# Side chain by side chain: a minibinder for dTTP/UTP pyrophosphatase

A leucine projects from a helix of the dTTP/UTP pyrophosphatase from Deinococci, offering a hydrophobic foothold beside a strand that carries acidic side chains. The starting design, a 64-residue minibinder, meets this leucine with its second helix and second strand.

Target sequence: MDPRIVLASRSPRRLALLVSIGLDVEVAPADVPETRGAGEPPSDMVARLARDKARAVAERFTGALVIAADTTVAIDDEVLEKPRDAHENTAFLRRLAGRTHVVHTGHCLMLDGRSAREVRTTEVRFRPLDDAEIGWYVASGEGLDKAGGYAVQGLGACLVDTIAGCYTNVVGLSLPSVIASARGLGVRLV

Starting binder: MRRVRIRPRGPVPEEARRRFEELEEEFNYLRRNGAPFEDLVRILELAQELAEENGVDFTLGFPR

Co-folded model of the target and the binder:
């Protein structure tokens, strides 16, 4: 028996990822505060937020496999959220240029009162960037709605030198993690 | 390849409903033809903007 799949997120990238592997997914926004706790490590933050989102949505969808996630970009243990404007986007790219940062995605799947949780961490290294390249990227506007100020799958592919880990984790949802977590709950997604 | 639906969750003006249908058609065309992932994401971003303009959510998935 294949349960309904509910994504506890409005993220178009997470939707596209799940649909790209053939899944029939309903969207149910999670209504939870997305604030960082004082001193909370970034990986703990994404784990907590993914769990809170899954729990909130699971209350509304008996018998469904609920998939929730939360993604953050960190460098020097500092979280880079969505930039407030082009100036902050520029500052983020200057901080990331020529360095390795991490992308953490917390995953929480729930079915029938059971849960499977995982934090997936991926290292991303940017090549060296000059101010003209940074200006070009920021002018595109691509990074304004994204943690860290860039998108690995778009124009931002030009900024990324290497990825050590899971590519879909960097996009916003680790598909291998979702598939493995669902199997731990007895659901075969693929 | 099964057709993906992009539908508003609630009543919208006829013009908006037609726009959702256009986005759905384009999404499926791109998907069927192996378009880059970012092109698919762009269509979903447009659907989200359209839904917000009309005060509704939308669904994405296969029909039951």
């Amino acid at each position: 028996m294949d349960p309904r799949i509910v994504l506890a997120s409005r993220s178009p990238r997470r939707l596209a990822l799940l649909v790209s592997i053939g899944l029939d997914v309903e969207v149910a926004p999670a209504d939870v505060p997305e604030t960082r706790g004082a001193g909370e490590p970034p990986s703990d933050m994404v784990a907590r937020l993914a769990r809170d989102k899954a729990r909130a949505v699971a209350e509304r969808f008996t018998g469904a496999l609920v998939i929730a996630a939360d993604t953050t970009v960190a460098i020097d243990d500092e979280v880079l959220e969505k930039p407030r404007d082009a100036h902050e986007n520029t500052a983020f790219l200057r901080r990331l240029a020529g360095r390795t940062h991490v992308v953490h995605t917390g995953h929480c799947l729930m079915l029938d009162g059971r849960s499977a949780r995982e934090v997936r961490t991926t290292e991303v290294r940017f090549r060296p960037l000059d101010d003209a390249e940074i200006g070009w990227y920021v002018a595109s506007g691509e990074g304004l709605d994204k943690a860290g100020g860039y998108a690995v799958q778009g124009l931002g592919a030009c900024l990324v030198d290497t990825i050590a880990g899971c590519y879909t984790n960097v996009v916003g949802l680790s598909l291998p993690s979702v598939i493995a977590s669902a199997r731990g709950l007895g659901v075969r997604l693929v | 390849m099964r057709r993906v639906r992009i539908r508003p969750r609630g009543p919208v003006p006829e013009e908006a409903r037609r726009r959702f249908e256009e986005l759905e058609e384009e999404f499926n065309y791109l998907r069927r033809n192996g378009a880059p992932f970012e092109d698919l994401v762009r269509i979903l971003e447009l659907a989200q903007e359209l839904a917000e303009e009309n005060g509704v959510d939308f669904t994405l998935g296969f029909p039951r």

All structures and binding outcomes here are predictions from a modeled interface, not measurements. Each variant is made from and compared with the reference, the best design so far. Mutations always refer to the binder.

## 1. p.Phe62Tyr

Phe62, in the binder's tail, rests against target Gly22, Leu23 and Asp24, with a backbone hydrogen bond to Asp24. Adding a hydroxyl is predicted to be tolerated, and the reference stays as it is. Tyrosine hydrogen-bonds to the backbone of target Val19 and packs against Val19 and Gly22, apparently trading one set of contacts for an equivalent one.

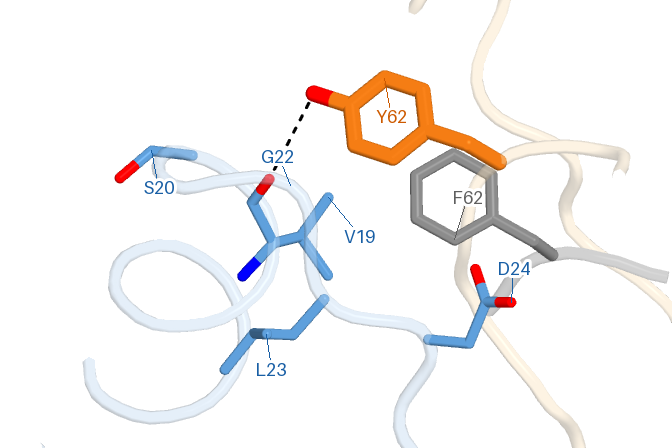
The p.Phe62Tyr site, with the old side chain in gray, the new one in orange, and target Val19, Gly22, Leu23 and Asp24 in blue. Here and below, any dashes link polar atoms that lie close in one sampled model; the description keeps to bonds found in a majority of the models.

## 2. p.Arg64Gln

The binder's last residue, Arg64, has no lasting contact with the target. With neutral glutamine there, predicted binding is about the same, so arginine stays. Glutamine finds no partner either, suggesting that this charge matters little.

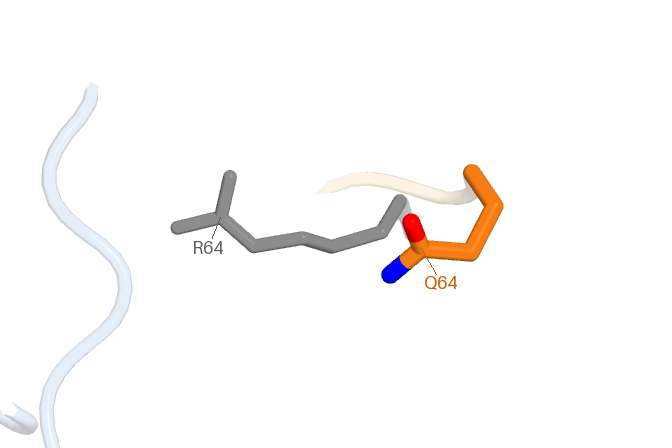
The p.Arg64Gln site, with the old binder laid onto the new pose and no target residue near enough to draw.

## 3. p.Thr59Ser

Serine removes a methyl group from Thr59, a residue of the binder's second strand with no steady hold on the target. This variant ranks far higher and becomes the reference.

Ser59 lies against target Glu26. Nearby, binder Asp57 gains packing against target Ala28 and a salt bridge to target Arg60, although it also approaches the negative Glu26. Losing threonine's branch may let the strand settle closer, which would explain why the effect reaches beyond the mutated residue.

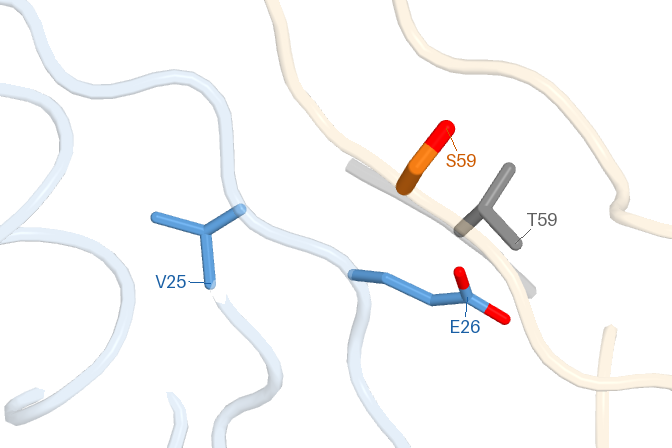
The p.Thr59Ser site beside target Val25 and Glu26.

## 4. p.Asp57Leu

Binder loop residue Asp57 now touches target Val27 and Ala28 and pairs with Arg60, while sitting near the like charge of Glu26. Swapping it for leucine is predicted to boost binding, and the mutation is carried forward.

Leu57 keeps only the Ala28 contact. Binder Arg7 gains a salt bridge to target Asp24, while Ser59 loses its packing against Glu26. Relief from charge repulsion, and a nonpolar partner for alanine, plausibly outweigh the lost pairing with Arg60.

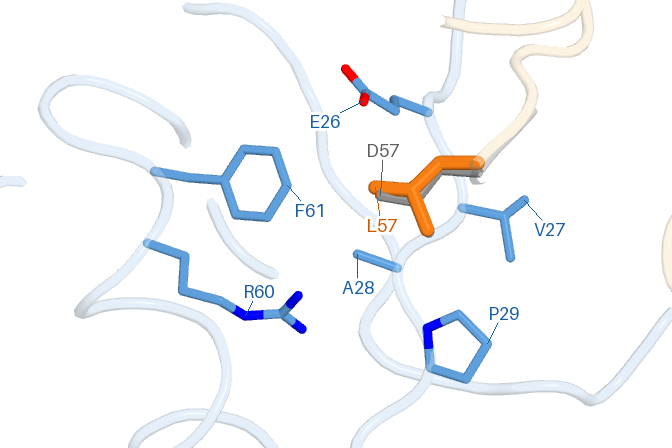
The p.Asp57Leu site with target Glu26, Val27, Ala28 and Arg60.

## 5. p.Glu21Arg

This mutation reverses the charge of Glu21, which sits on the binder's first helix without engaging the target. The ranking hardly moves, and the reference is unchanged. Arginine also stays out of the interface, probably leaving its charge little to act on.

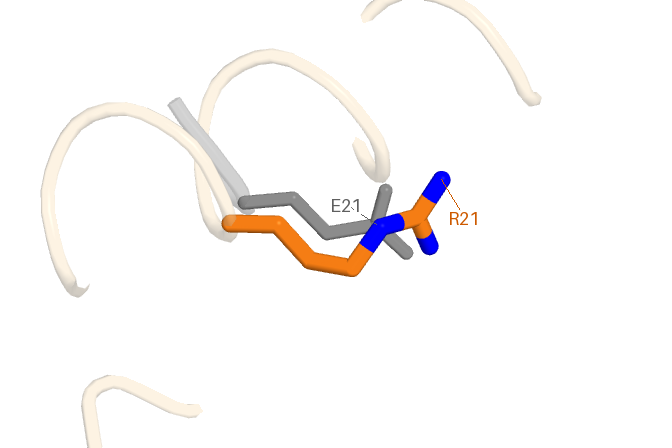
The p.Glu21Arg site, with no target residue close enough to show.

## 6. p.Leu44Tyr

Leu44, on the binder's second helix, nestles against target Pro12, Leu15 and Ala16. With tyrosine in its place, predicted binding is weaker, so leucine is retained.

The ring touches the same residues, but the surrounding interface shifts. Binder Val4 loses target Val19, binder Phe37 loses target Leu17, and binder Glu38 loses its hydrogen bond to target Gln153. New contacts with target Asp24 and Glu26 evidently do not compensate. The bulkier side chain may push the binder off its seat on the target helix.

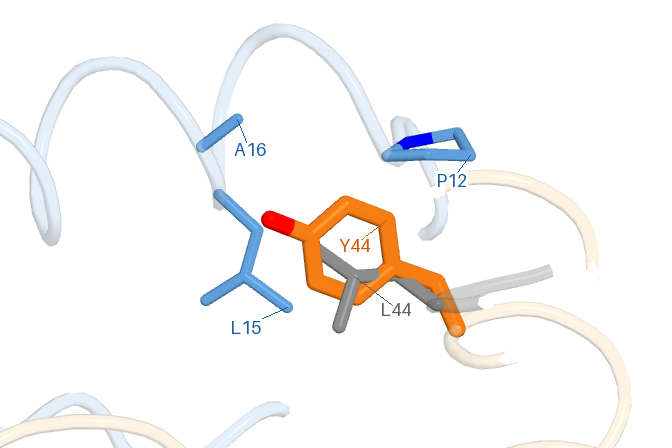
The p.Leu44Tyr site facing target Pro12, Leu15 and Ala16.

## 7. p.Leu60Ala

From the binder's second strand, Leu60 reaches target Leu15 and Val19, while its backbone hydrogen-bonds to that of target Val25. Trimming it to alanine is predicted to be advantageous, making this the new reference.

Ala60 gives up Val19 but keeps Leu15 and the backbone pairing. Binder Arg9 gains a salt bridge to target Glu26, and target Asp24 picks up a backbone hydrogen bond from binder Gly61 and packing from Pro63. Binder Phe37 loses touch with target Arg13. A smaller side chain probably lets the strand and tail lie more snugly along the target.

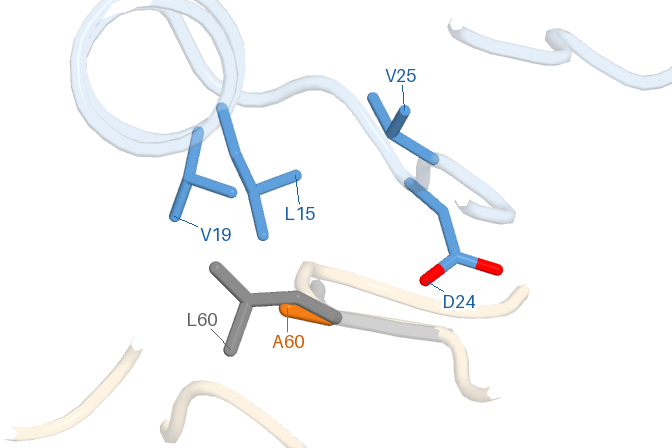
The p.Leu60Ala site with target Leu15, Val19, Asp24 and Val25.

## 8. p.Ala60Tyr

Tyrosine now replaces Ala60, which touches target Leu15 and pairs with the Val25 backbone. The change is predicted to diminish binding sharply, and alanine remains.

Tyr60 preserves the backbone bond but contacts Val19 instead of Leu15. Binder Val4, Arg7 and Arg9 lose their respective contacts: packing with target Val19, the salt bridge to Asp24, and packing with Glu26. Alanine ranks above leucine and far above tyrosine, which suggests that space here is tight.

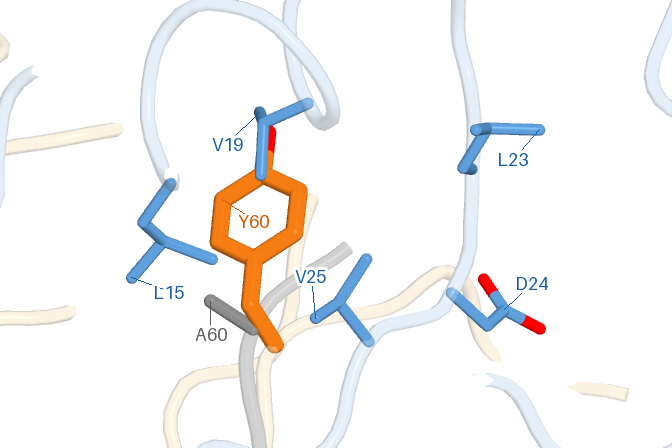
The p.Ala60Tyr site with target Leu15, Val19, Leu23, Asp24 and Val25.

## 9. p.Phe58Met

Binder Phe58 covers target Leu15 and Val27 and pairs with the Val27 backbone. Methionine ranks about level with it and is not adopted. It keeps those contacts, so a flexible hydrophobic chain seems able to stand in for the ring. Elsewhere, binder Gln48 gains a hydrogen bond to the target Arg10 backbone, while Gly61 loses its bond to target Asp24.

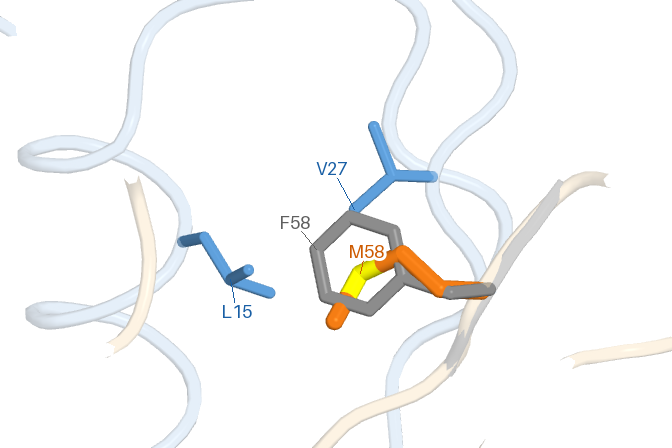
The p.Phe58Met site against target Leu15 and Val27.

## 10. p.Glu52Asp

Glu52, on the binder's second helix, forms a salt bridge with target Arg10. Shortening it to aspartate is predicted to be tolerated, without displacing the reference. The bridge survives, perhaps because arginine is flexible enough to meet either acid, though the bond from binder Gly61 to target Asp24 is lost.

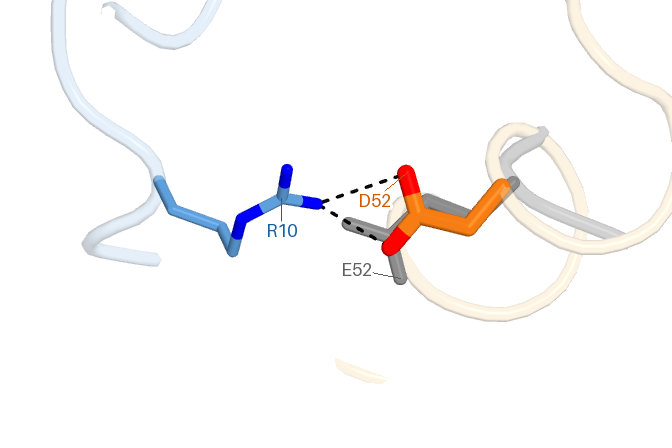
The p.Glu52Asp site beside target Arg10.

## 11. p.Arg64Ile

In the current reference, binder Arg64 just grazes target Asp2. Isoleucine leaves predicted binding essentially unchanged and is not kept. Like glutamine, it makes no persistent contact, consistent with a chain end that contributes little.

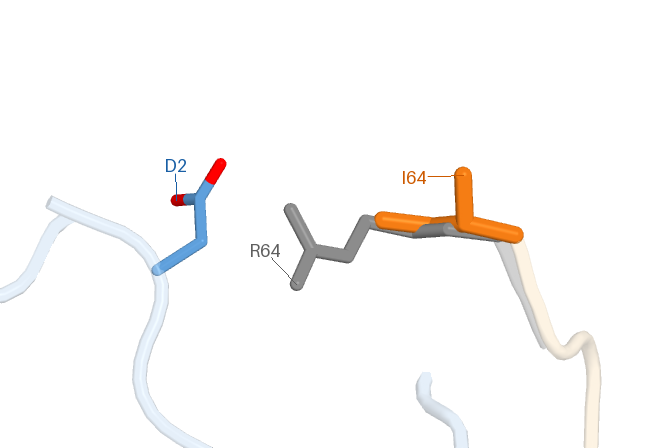
The p.Arg64Ile site near target Asp2.

## 12. p.Phe62Leu

Binder Phe62 now leans on target Gly22 and makes a backbone hydrogen bond to Asp24. A leucine variant ranks about the same, so phenylalanine stays. Leu62 retains the Gly22 contact without the hydrogen bond, implying that neither that bond nor the ring is essential.

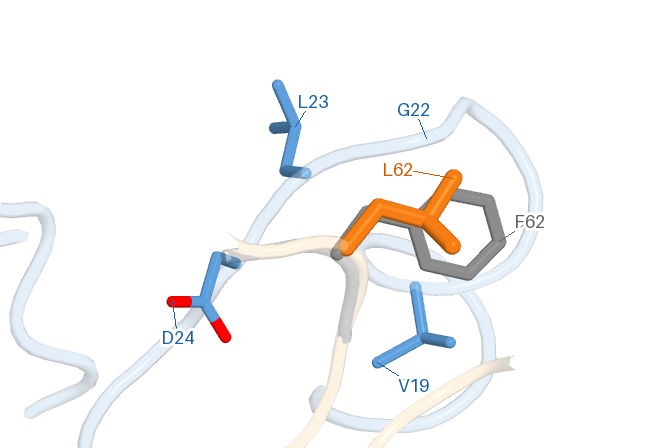
The p.Phe62Leu site with target Val19, Gly22, Leu23 and Asp24.

## 13. p.Gln48His

Gln48, on the binder's second helix, lies alongside target Arg10. Predicted binding holds steady with histidine, and the reference stands. His48 adds a hydrogen bond to Arg10 and packing against target Pro29. The contacts alone do not explain why this brings no gain.

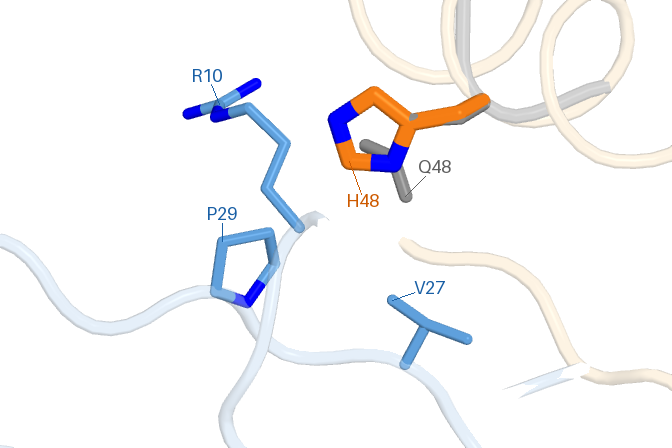
The p.Gln48His site with target Arg10, Val27 and Pro29.

## 14. p.Ala16Val

The binder's own Ala16, in its first helix, has no stable partner on the target. Enlarging it to valine is predicted to be tolerated, but is not carried forward. Valine also remains outside the interface, the likely reason it matters so little. Binder Gly61 again loses its bond to target Asp24 at no apparent cost.

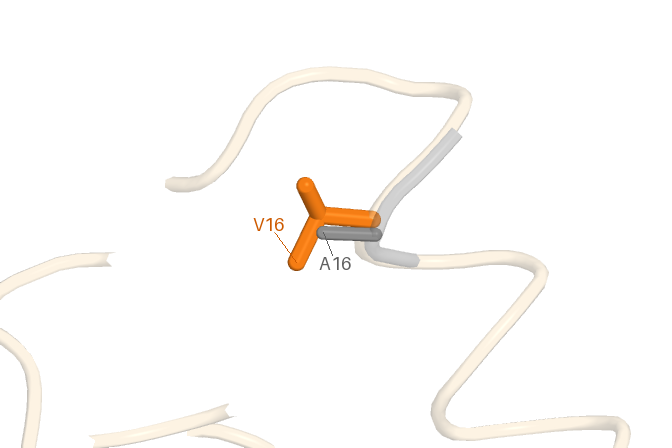
The binder's p.Ala16Val site, with no target residue within drawing range.

## 15. p.Arg7Tyr

Arg7, on the binder's first strand, forms a salt bridge with target Asp24. Tyrosine ranks neither clearly higher nor lower, leaving arginine in place. Tyr7 hydrogen-bonds to the same aspartate, while the bond from binder Gly61 disappears. A neutral donor appears to serve about as well as a positive charge.

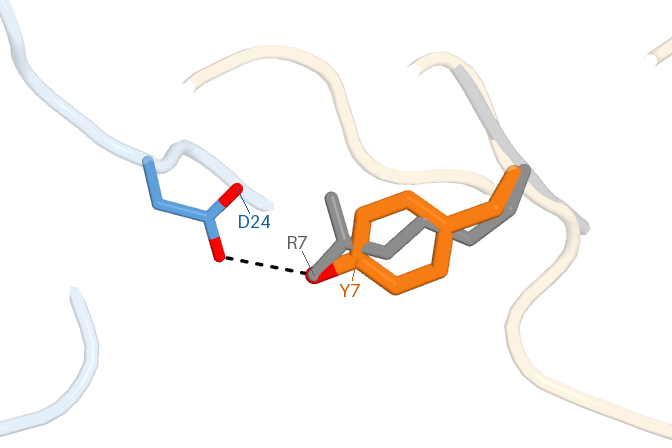
The p.Arg7Tyr site beside target Asp24.

## 16. p.Arg9Lys

Binder loop residue Arg9 packs and forms a salt bridge with target Glu26, but also sits near the positive target Arg4. Lysine makes little difference to predicted binding and is not retained. It keeps only the packing, so the lost attraction to Glu26 and the eased repulsion from Arg4 may roughly cancel.

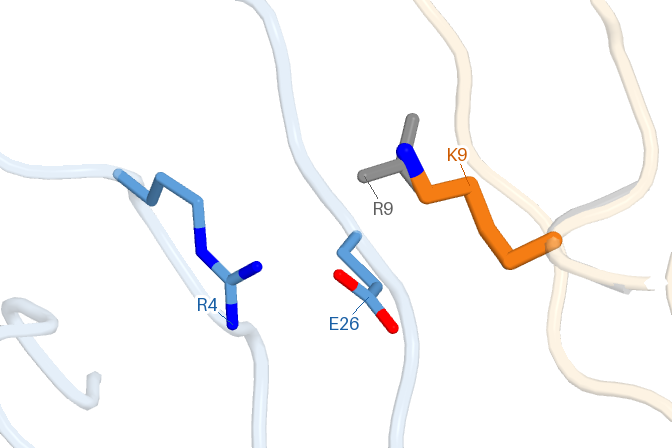
The p.Arg9Lys site with target Arg4 and Glu26.

## 17. p.Val41Glu

Val41, on the binder's second helix, sits against target Pro12 and Arg13. Introducing glutamate is predicted to be tolerated, and the reference does not change. Glu41 keeps that packing and hydrogen-bonds to target Gln153. Meanwhile, binder Glu38 loses Gln153 and comes near the like charge of target Glu142, so one glutamate seems simply to take over from another.

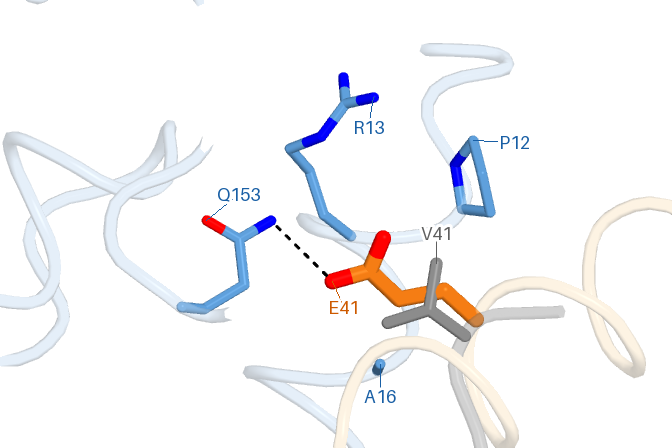
The p.Val41Glu site with target Pro12, Arg13, Ala16 and Gln153.

## What this target wants from a binder

The best design is variant 7, which combines p.Thr59Ser, p.Asp57Leu and p.Leu60Ala. It ranks far higher than the start, and its interface is modeled with confidence.

Final binder: MRRVRIRPRGPVPEEARRRFEELEEEFNYLRRNGAPFEDLVRILELAQELAEENGVLFSAGFPR

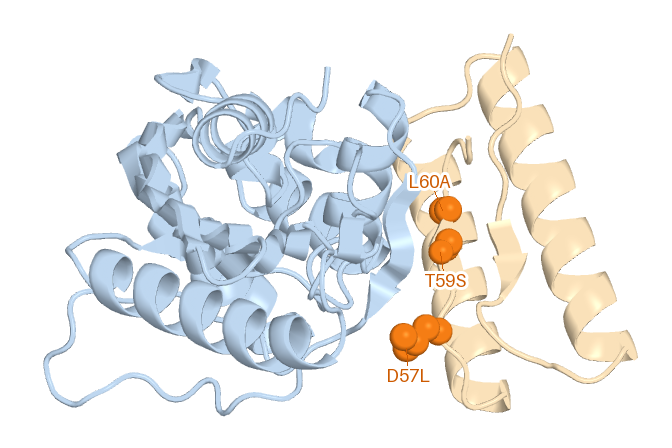
The whole final complex, with the target in pale blue, the binder in pale orange, and side chains that differ from the start as orange spheres.

The predictions favor a binder strand that fits closely along the target's, with binder positions 58 and 60 pairing backbone to backbone with target Val27 and Val25. On the binder, they prefer serine over threonine at 59, a small alanine at 60, and leucine over aspartate at 57. Position 58 covers target Leu15 about equally well with phenylalanine or methionine.

The binder's second helix supplies the other main surface. Leu44 fits against target Leu15 and Ala16, supported by Phe37, which is never varied, and by valine or glutamate at 41. Around the rim, the binder has more freedom: either acid at 52 and glutamine or histidine at 48 for target Arg10, a hydrogen-bond donor at 7 for Asp24, and either arginine or lysine at 9 for Glu26. The changes tried at binder positions 16, 21, 62 and 64 have little predicted effect.

Above all, the predictions argue against extra bulk facing the target helix. Tyrosine is predicted to be damaging at binder position 44 and severely so at 60, in both cases with contacts lost well beyond the mutated residue.